User: A leucine on one target helix lies against several side chains of this nanobody. The target is a HEAT repeat domain-containing protein from Mesorhizobium, possibly one domain of it.

Target: MNKRATLVYEGVKELDRSRTYKSLLSGETGEQIRAILTISWHDDWRFAQDVCFKYARHTDYSVRNIAIVGIGHIARIHGAIEIGSVLALLADLRHLGHHHGSVEDMLSDIMVYVARQGRREI

Starting nanobody: QLQLVESGGGLVQAGGSLRLSCTASGSFSDAGWFRQGPGKEREFVAYINSNGSRTYYADSVKGRFTISRDNAKNTLYLQMNSLKSEDTAVYYCAALTDSRFIENVWGKGTRVTVSS

In silico complex, binder last:
Amino acid sequence: MNKRATLVYEGVKELDRSRTYKSLLSGETGEQIRAILTISWHDDWRFAQDVCFKYARHTDYSVRNIAIVGIGHIARIHGAIEIGSVLALLADLRHLGHHHGSVEDMLSDIMVYVARQGRREI
Amino acid sequence: QLQLVESGGGLVQAGGSLRLSCTASGSFSDAGWFRQGPGKEREFVAYINSNGSRTYYADSVKGRFTISRDNAKNTLYLQMNSLKSEDTAVYYCAALTDSRFIENVWGKGTRVTVSS
Repeated sequence: MNKRATLVYEGVKELDRSRTYKSLLSGETGEQIRAILTISWHDDWRFAQDVCFKYARHTDYSVRNIAIVGIGHIARIHGAIEIGSVLALLADLRHLGHHHGSVEDMLSDIMVYVARQGRREI
Repeated sequence: QLQLVESGGGLVQAGGSLRLSCTASGSFSDAGWFRQGPGKEREFVAYINSNGSRTYYADSVKGRFTISRDNAKNTLYLQMNSLKSEDTAVYYCAALTDSRFIENVWGKGTRVTVSS
């Protein structure tokens, strides 16, 4: 897992922010997916989670799916995420009947994050 | 359905200023301005998030244009100063809906012509 994730990450190492924010608002699924990934890896974590939580509620399945992956990335890579927002998203997905395979991967990253936070509060 | 209507476009001399407005039929989330010059592809101008805490500008307009929003009026603004002939374009607002299901919405555009 780590070697493949590292290779993909190097492919999205630095992007034009102007192009990235254009892509977010474009409504073009492929552009939005790339923008969400770029933001989750490279942008400020508070902005990145805001983007990912919003787009995890997008009408398009693939956009929602990548946003869910992005939430896990933020927790893992930046060591920060708002747990209350994760719980609210899970409730919304369940209520709307949206089932995403990426939720398990996101939750795995969140559990690692929670474990780290517990150690810090000693 | 969220609807966006731009206004404030017109003819202005180079060096002049204009303020564009984008009035929405309801509340909206993240938003931005785009423009399309004659014979060109639509290009990004500015971005603002839902509470206005984050803004970003294309390099070509940074320092001259300011994006802002008034959420009480469901309105997005673009203050354009020090206008140049290359700013001549149709300006479009775009926004995400502010609902449990978000989607992208575009306005119809407003024309800005900068004369020398």

How do they meet?

Model: That leucine is target L25, touched by binder F34, Y47 and L96, numbering each chain sequentially rather than by an antibody scheme. Nearby, the binder's CDR3 loop runs along target R57 to T59. All structures and binding effects here are computed estimates, untested by experiment.

User: The first trial swaps four binder residues: A31T, G32I, R54E and N104L. What happens?

Model: They are expected to reduce affinity greatly, leaving no reliable pose. In the parent, the best design so far, N104 hydrogen-bonds to target Q32, H58 and the backbone of L24 and L25, which leucine's side chain cannot do. R54E also reverses the charge facing target D43. Either could matter, as could crowding near target L25.

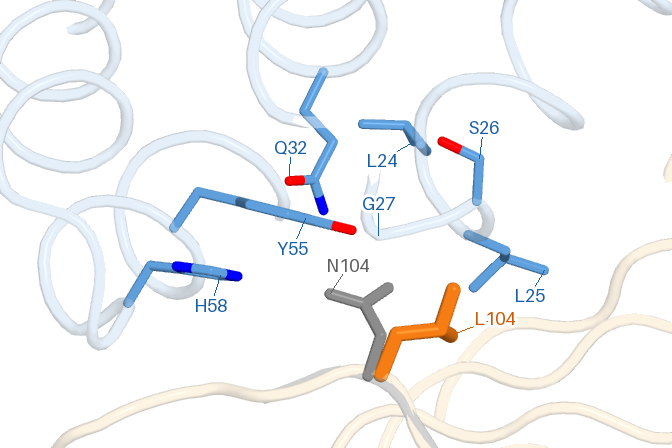
N104L laid onto the parent's pose near target L24, L25, Q32 and H58, with the old side chain gray, the new orange and the target's residues blue. Only one of the repeated predictions is pictured each time, with dashes for its possible hydrogen bonds; some don't hold up in repeat predictions, and the text doesn't count them.

User: What about D30K with R54W?

Model: The pair is far inferior by the score. The parent has salt bridges from D30 to target K54 and from R54 to target D43. Neither replacement can form its bridge, perhaps explaining why no dependable complex emerges.

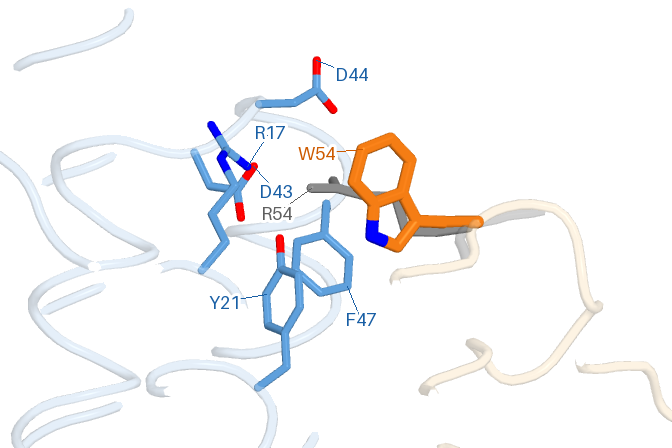
R54W laid onto the parent's pose near target R17, D43 and F47.

User: And R100K alone?

Model: Predicted affinity is essentially unchanged, so the parent stays. Arginine pairs with target D92, whereas lysine rests against target L96, suggesting that this salt bridge is dispensable.

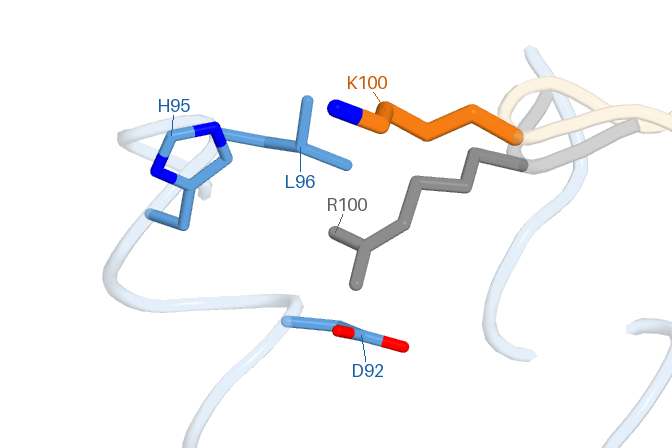
R100K beside target D92, H95 and L96.

User: How do G32I, Y47L, Y56F and N104I fare?

Model: A large reduction in affinity is expected, and the binder's placement becomes uncertain. Isoleucine cannot reproduce the side-chain hydrogen bonds of binder N104, and Y47L removes a ring lying against target L25 and F47. The four effects cannot be separated.

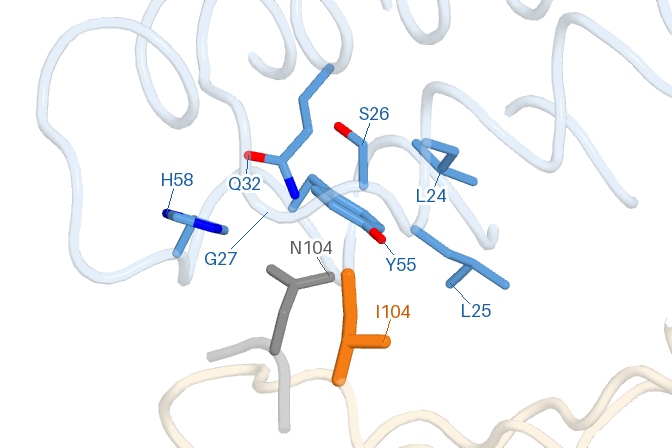
N104I among target L24, L25, Q32 and H58.

User: What of Y47H and N104S?

Model: By the score they are far inferior, with no trustworthy pose. Serine is polar but may be too short to bridge the target groups that asparagine reaches. Histidine also offers target L25 and F47 a less hydrophobic partner.

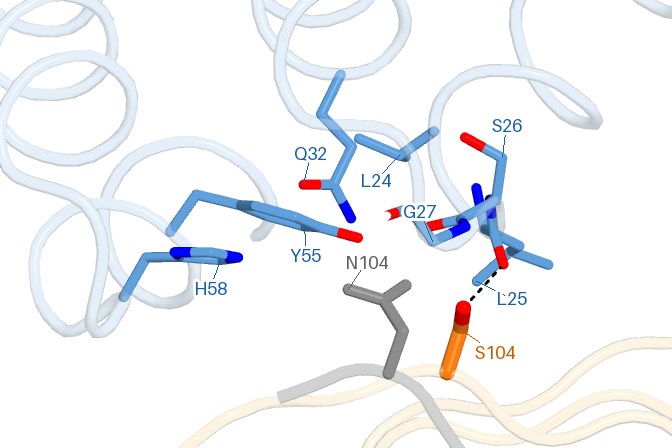
N104S near target L24, L25, Q32 and H58.

User: Next are R54S, L96H, F101Y and I102N.

Model: These are expected to reduce affinity sharply. Parent L96 and I102 both touch target Y55, and F101 meets target T59 and H98. More polar replacements plausibly weaken that packing, though the new contacts cannot be read reliably.

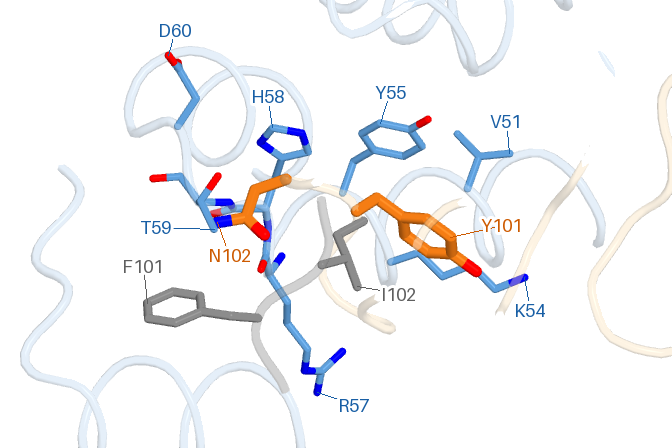
I102N and F101Y laid onto the parent's pose near target K54, Y55, H58 and T59.

User: What does L96F do by itself?

Model: It is far inferior by the score. Binder L96 fits against target L25 and Y55, while phenylalanine yields no convincing complex. Both are hydrophobic, so size or shape is the likely problem.

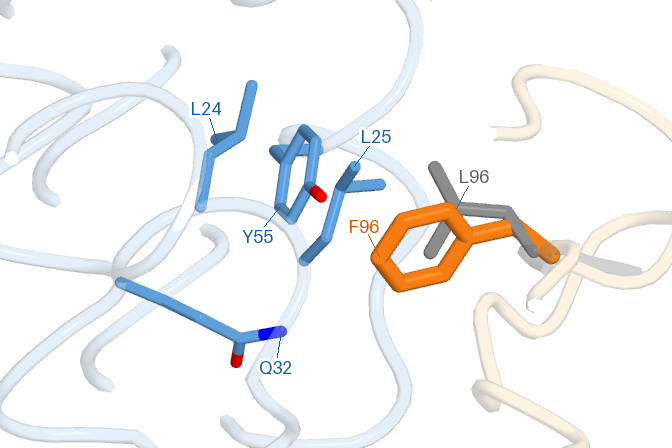
Binder L96F beside target L25, Q32 and Y55.

User: And S29E, R100G, F101W and I102E?

Model: Expected affinity falls steeply, and the pose is unresolved. I102E puts a charge where isoleucine lies against target K54, Y55 and H58. Burying it could be costly, but three other swaps come with it.

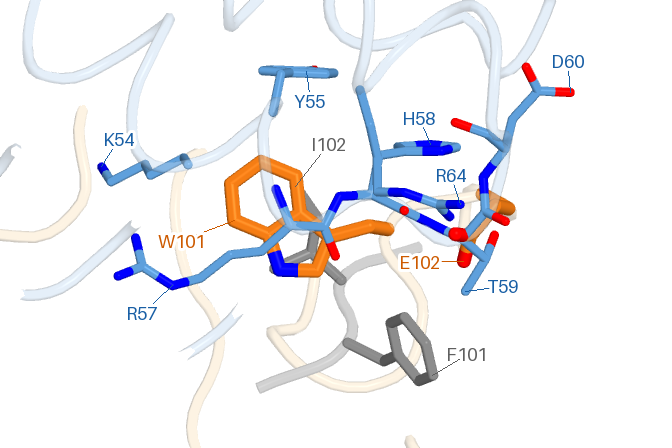
F101W and I102E laid onto the parent's pose near target K54, Y55, H58 and T59.

User: How about Y47F with Y56E?

Model: This pair is expected to enhance affinity and becomes the parent. Binder F47 keeps target L25 and F47 and adds Y21, which binder F44 releases. Binder E56 retains target R17 and Y21 and adds S18. Losing a hydroxyl may suit the hydrophobic patch, and glutamate may complement R17, although no salt bridge appears. Neither swap is isolated.

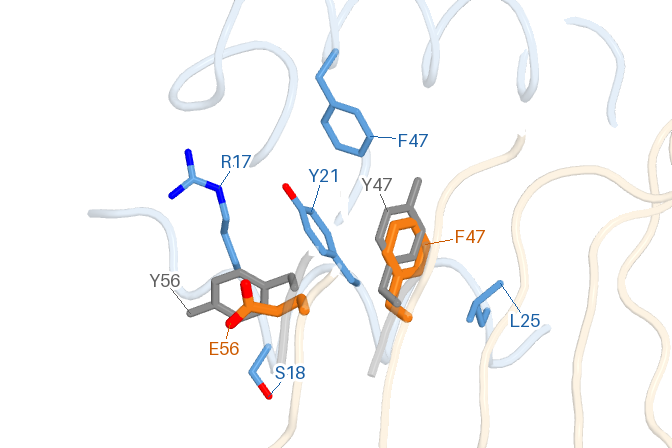
Y56E and Y47F against target R17, S18, Y21, L25 and F47.

User: What does N104W do to that parent?

Model: It is expected to reduce affinity severely, with no credible pose. The bulky indole probably cannot reproduce the small amide's hydrogen bonds to target L24, L25, Q32 and H58. This time the effect belongs to position 104 alone.

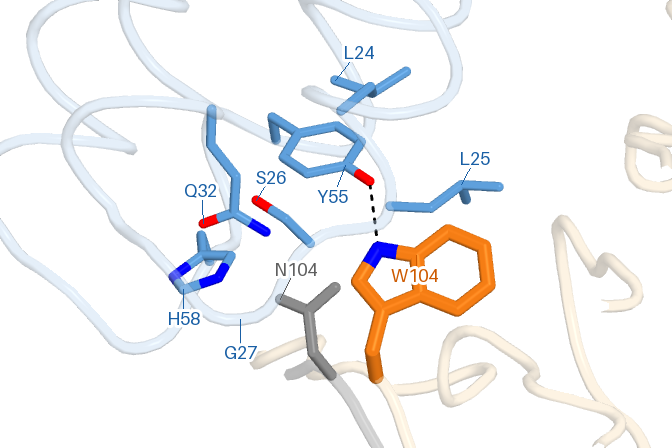
N104W among target L24, L25, Q32 and H58.

User: And L96W?

Model: The design is far inferior by the score. Leucine touches target Y55 in this parent, while tryptophan leaves the docking uncertain. As with phenylalanine, there seems to be too little room for a ring.

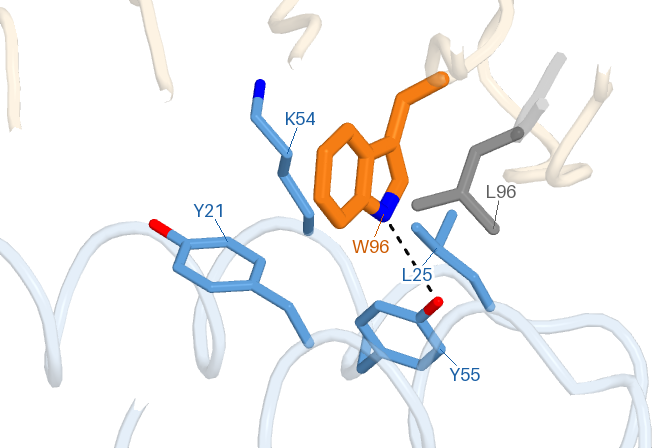
Binder L96W near target Y21, L25 and Y55.

User: What follows from G32V, F47I, I102W and N104Q?

Model: A large reduction in predicted affinity. Binder Q104 hydrogen-bonds to the target's L25 backbone but loses L24, Q32 and H58, so one extra methylene may spoil the fit. Binder I47 keeps only target Y21. New contacts from V32 to target L25 and from W102 to the target's K54 backbone do not rescue the combination.

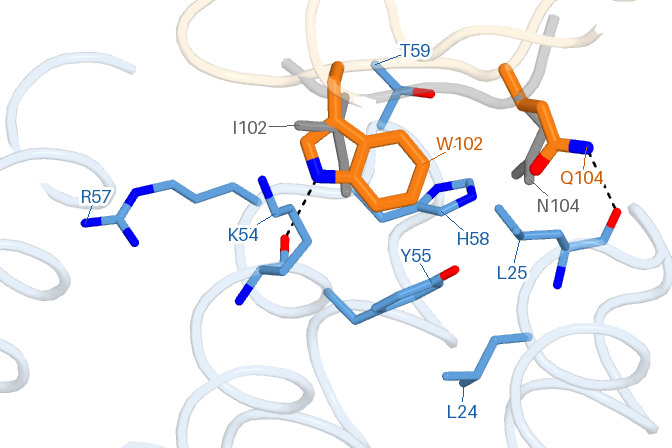
I102W and N104Q beside target L25, K54, Y55 and H58.

User: Consider S53D, R54T, S99G and F101L.

Model: The set is superior by the score and is carried forward. Binder T54 still touches target Y21, giving up the D43 salt bridge and other contacts but removing a positive charge near target R17. Binder L101 keeps target T59 and trades H98 for L96. G99 grazes target R57, and D53 makes no lasting contact. Less repulsion may help, but no single swap earns the credit.

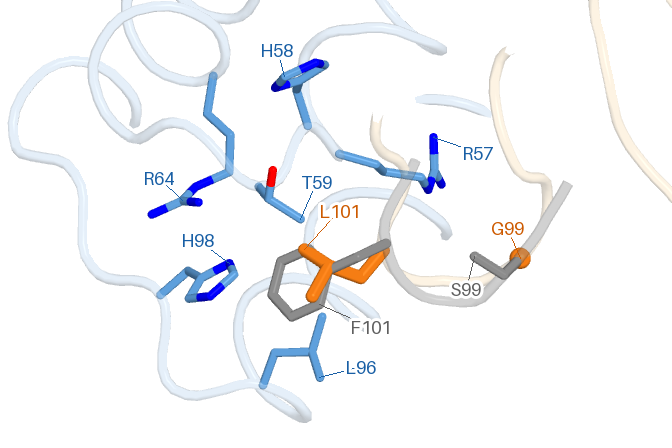
F101L and S99G near target R57, T59, L96 and H98.

User: What about F47I and R100Y?

Model: They are expected to reduce affinity, so the parent stands. Binder I47 still meets target Y21 and L25. Y100 stays against target D92, H95 and L96 but loses arginine's salt bridge and hydrogen bond. Since that bridge seems dispensable in R100K, the contacts give no clear explanation.

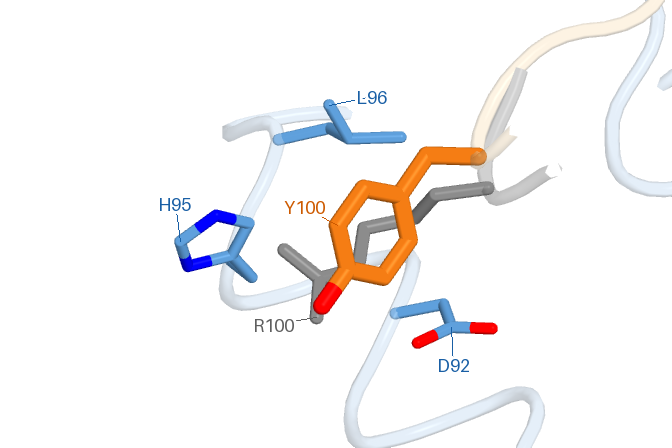
R100Y beside target D92, H95 and L96.

User: And S29Y with D30R?

Model: The score marks this as far inferior, and no pose is dependable. Binder S29 only brushes target K54, but D30 forms a salt bridge with it. Arginine would plausibly turn attraction into repulsion, though tyrosine's bulk may contribute.

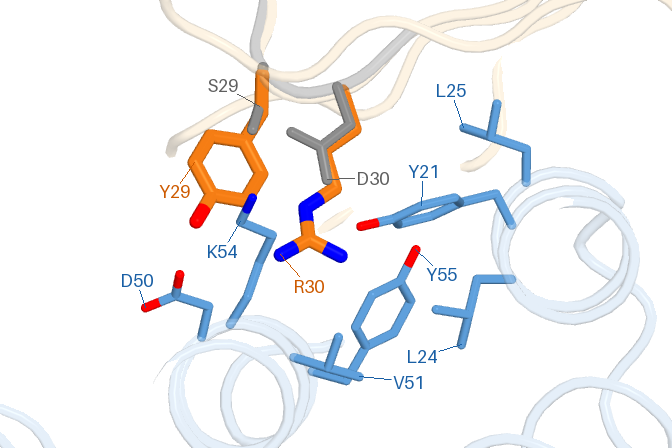
D30R and S29Y laid onto the parent's pose near target D50, K54 and Y55.

User: How does A94D fare?

Model: It is level by the score and is not kept. Either side chain only skims target L25. Elsewhere, hydrogen bonds to target K54 appear while a few contacts vanish, including binder N104's bond to target L24, possibly balancing out.

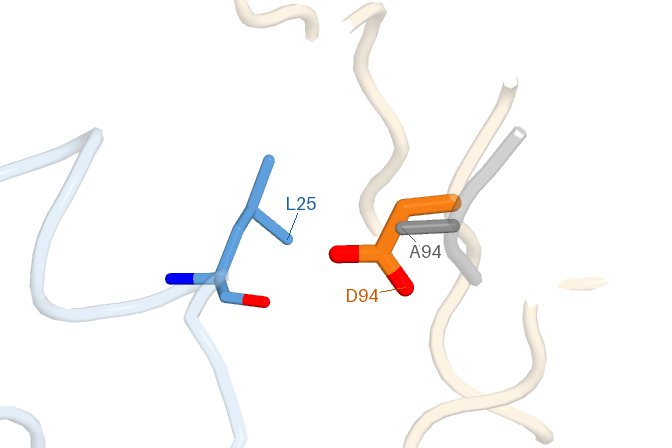
A94D beside target L25.

User: What about F47Y with N104A?

Model: Affinity is expected to drop greatly, with no settled pose. Tyrosine at binder position 47 is compatible with the starting complex, so suspicion falls mainly on alanine, which lacks the hydrogen-bonding amide.

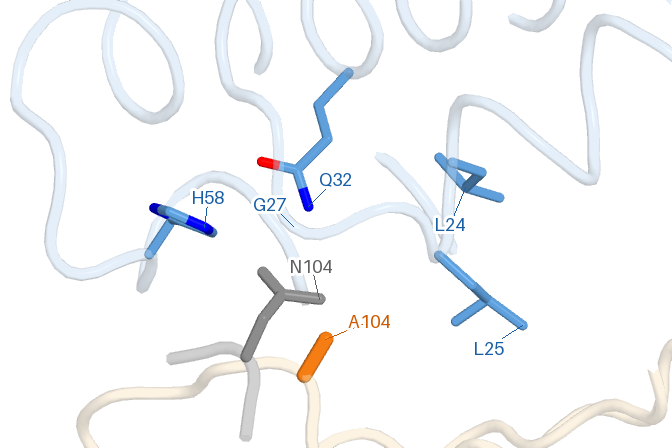
N104A near target L24, L25, Q32 and H58.

User: And F47E, L101F, E103D and N104Q?

Model: This trial is far inferior by the score, and its placement is unreliable. F47E brings charge to target Y21 and L25, E103D shortens a side chain touching target T59, and N104Q lengthens the amide again. Any of these might contribute.

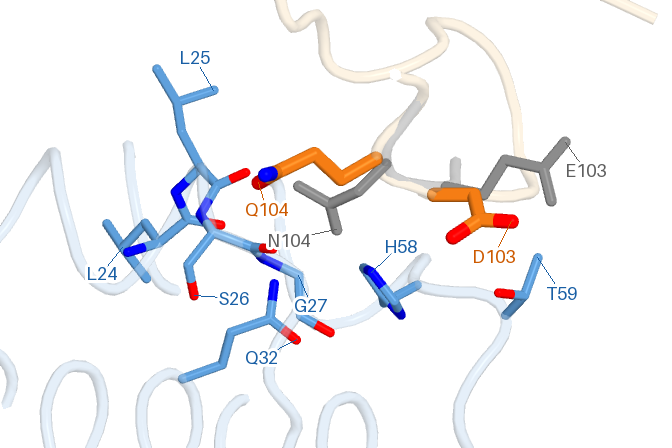
N104Q and E103D laid onto the parent's pose near target L25, Q32, H58 and T59.

User: What does R100P do?

Model: It is expected to enhance affinity and is kept. Proline gives up arginine's contacts with target D92 and H95 and only grazes target R57 and L96. However, binder L101 gains target R57, and I102 gains target Y55. Proline's restricted backbone may hold the loop in a shape that helps its neighbors pack.

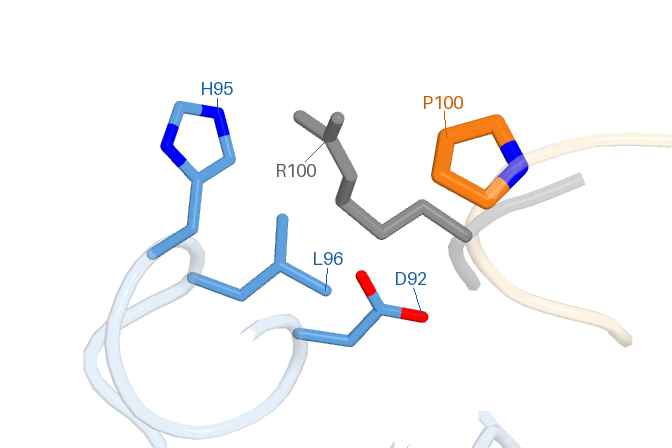
R100P near target D92, H95 and L96.

User: Which design is best overall?

Model: The one carrying Y47F, S53D, R54T, Y56E, S99G, R100P and F101L. It is far superior to the start by the score, with a confidently predicted interface.

Final nanobody: QLQLVESGGGLVQAGGSLRLSCTASGSFSDAGWFRQGPGKEREFVAFINSNGDTTEYADSVKGRFTISRDNAKNTLYLQMNSLKSEDTAVYYCAALTDGPLIENVWGKGTRVTVSS

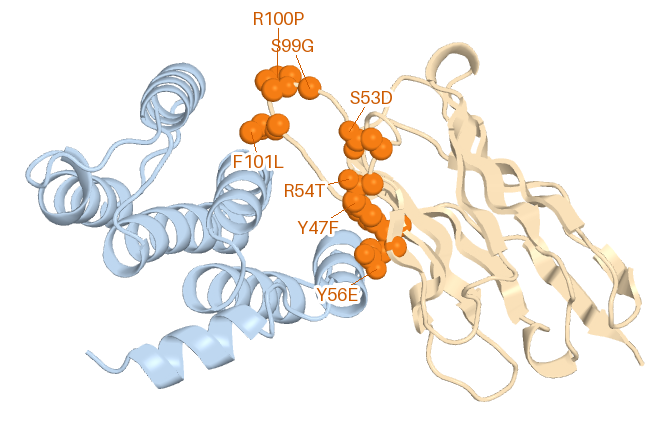
The whole final complex, with the target pale blue, the binder pale orange and side chains that differ from the start as orange spheres.

User: So what does this target want from a binder?

Model: The predictions favor asparagine at binder position 104, bonding to target Q32, H58 and the L24 and L25 backbone, and leucine at 96 against target Y55. They retain I102, whose side chain meets target K54, Y55 and H58 while its backbone pairs with R57 and T59. Proline is favored at 100, beside L101.

The preferred design also covers target Y21, K22 and L25 with binder phenylalanines 34, 44 and 47, and places acidic D30 by target K54 and E56 by target R17. That evidence is weaker, resting on contacts and combined swaps.

The predictions argue against aromatic rings at binder position 96 and against replacing N104. More tentatively, they disfavor positive charge at 30, polar side chains at 102 and losing the ring at 47.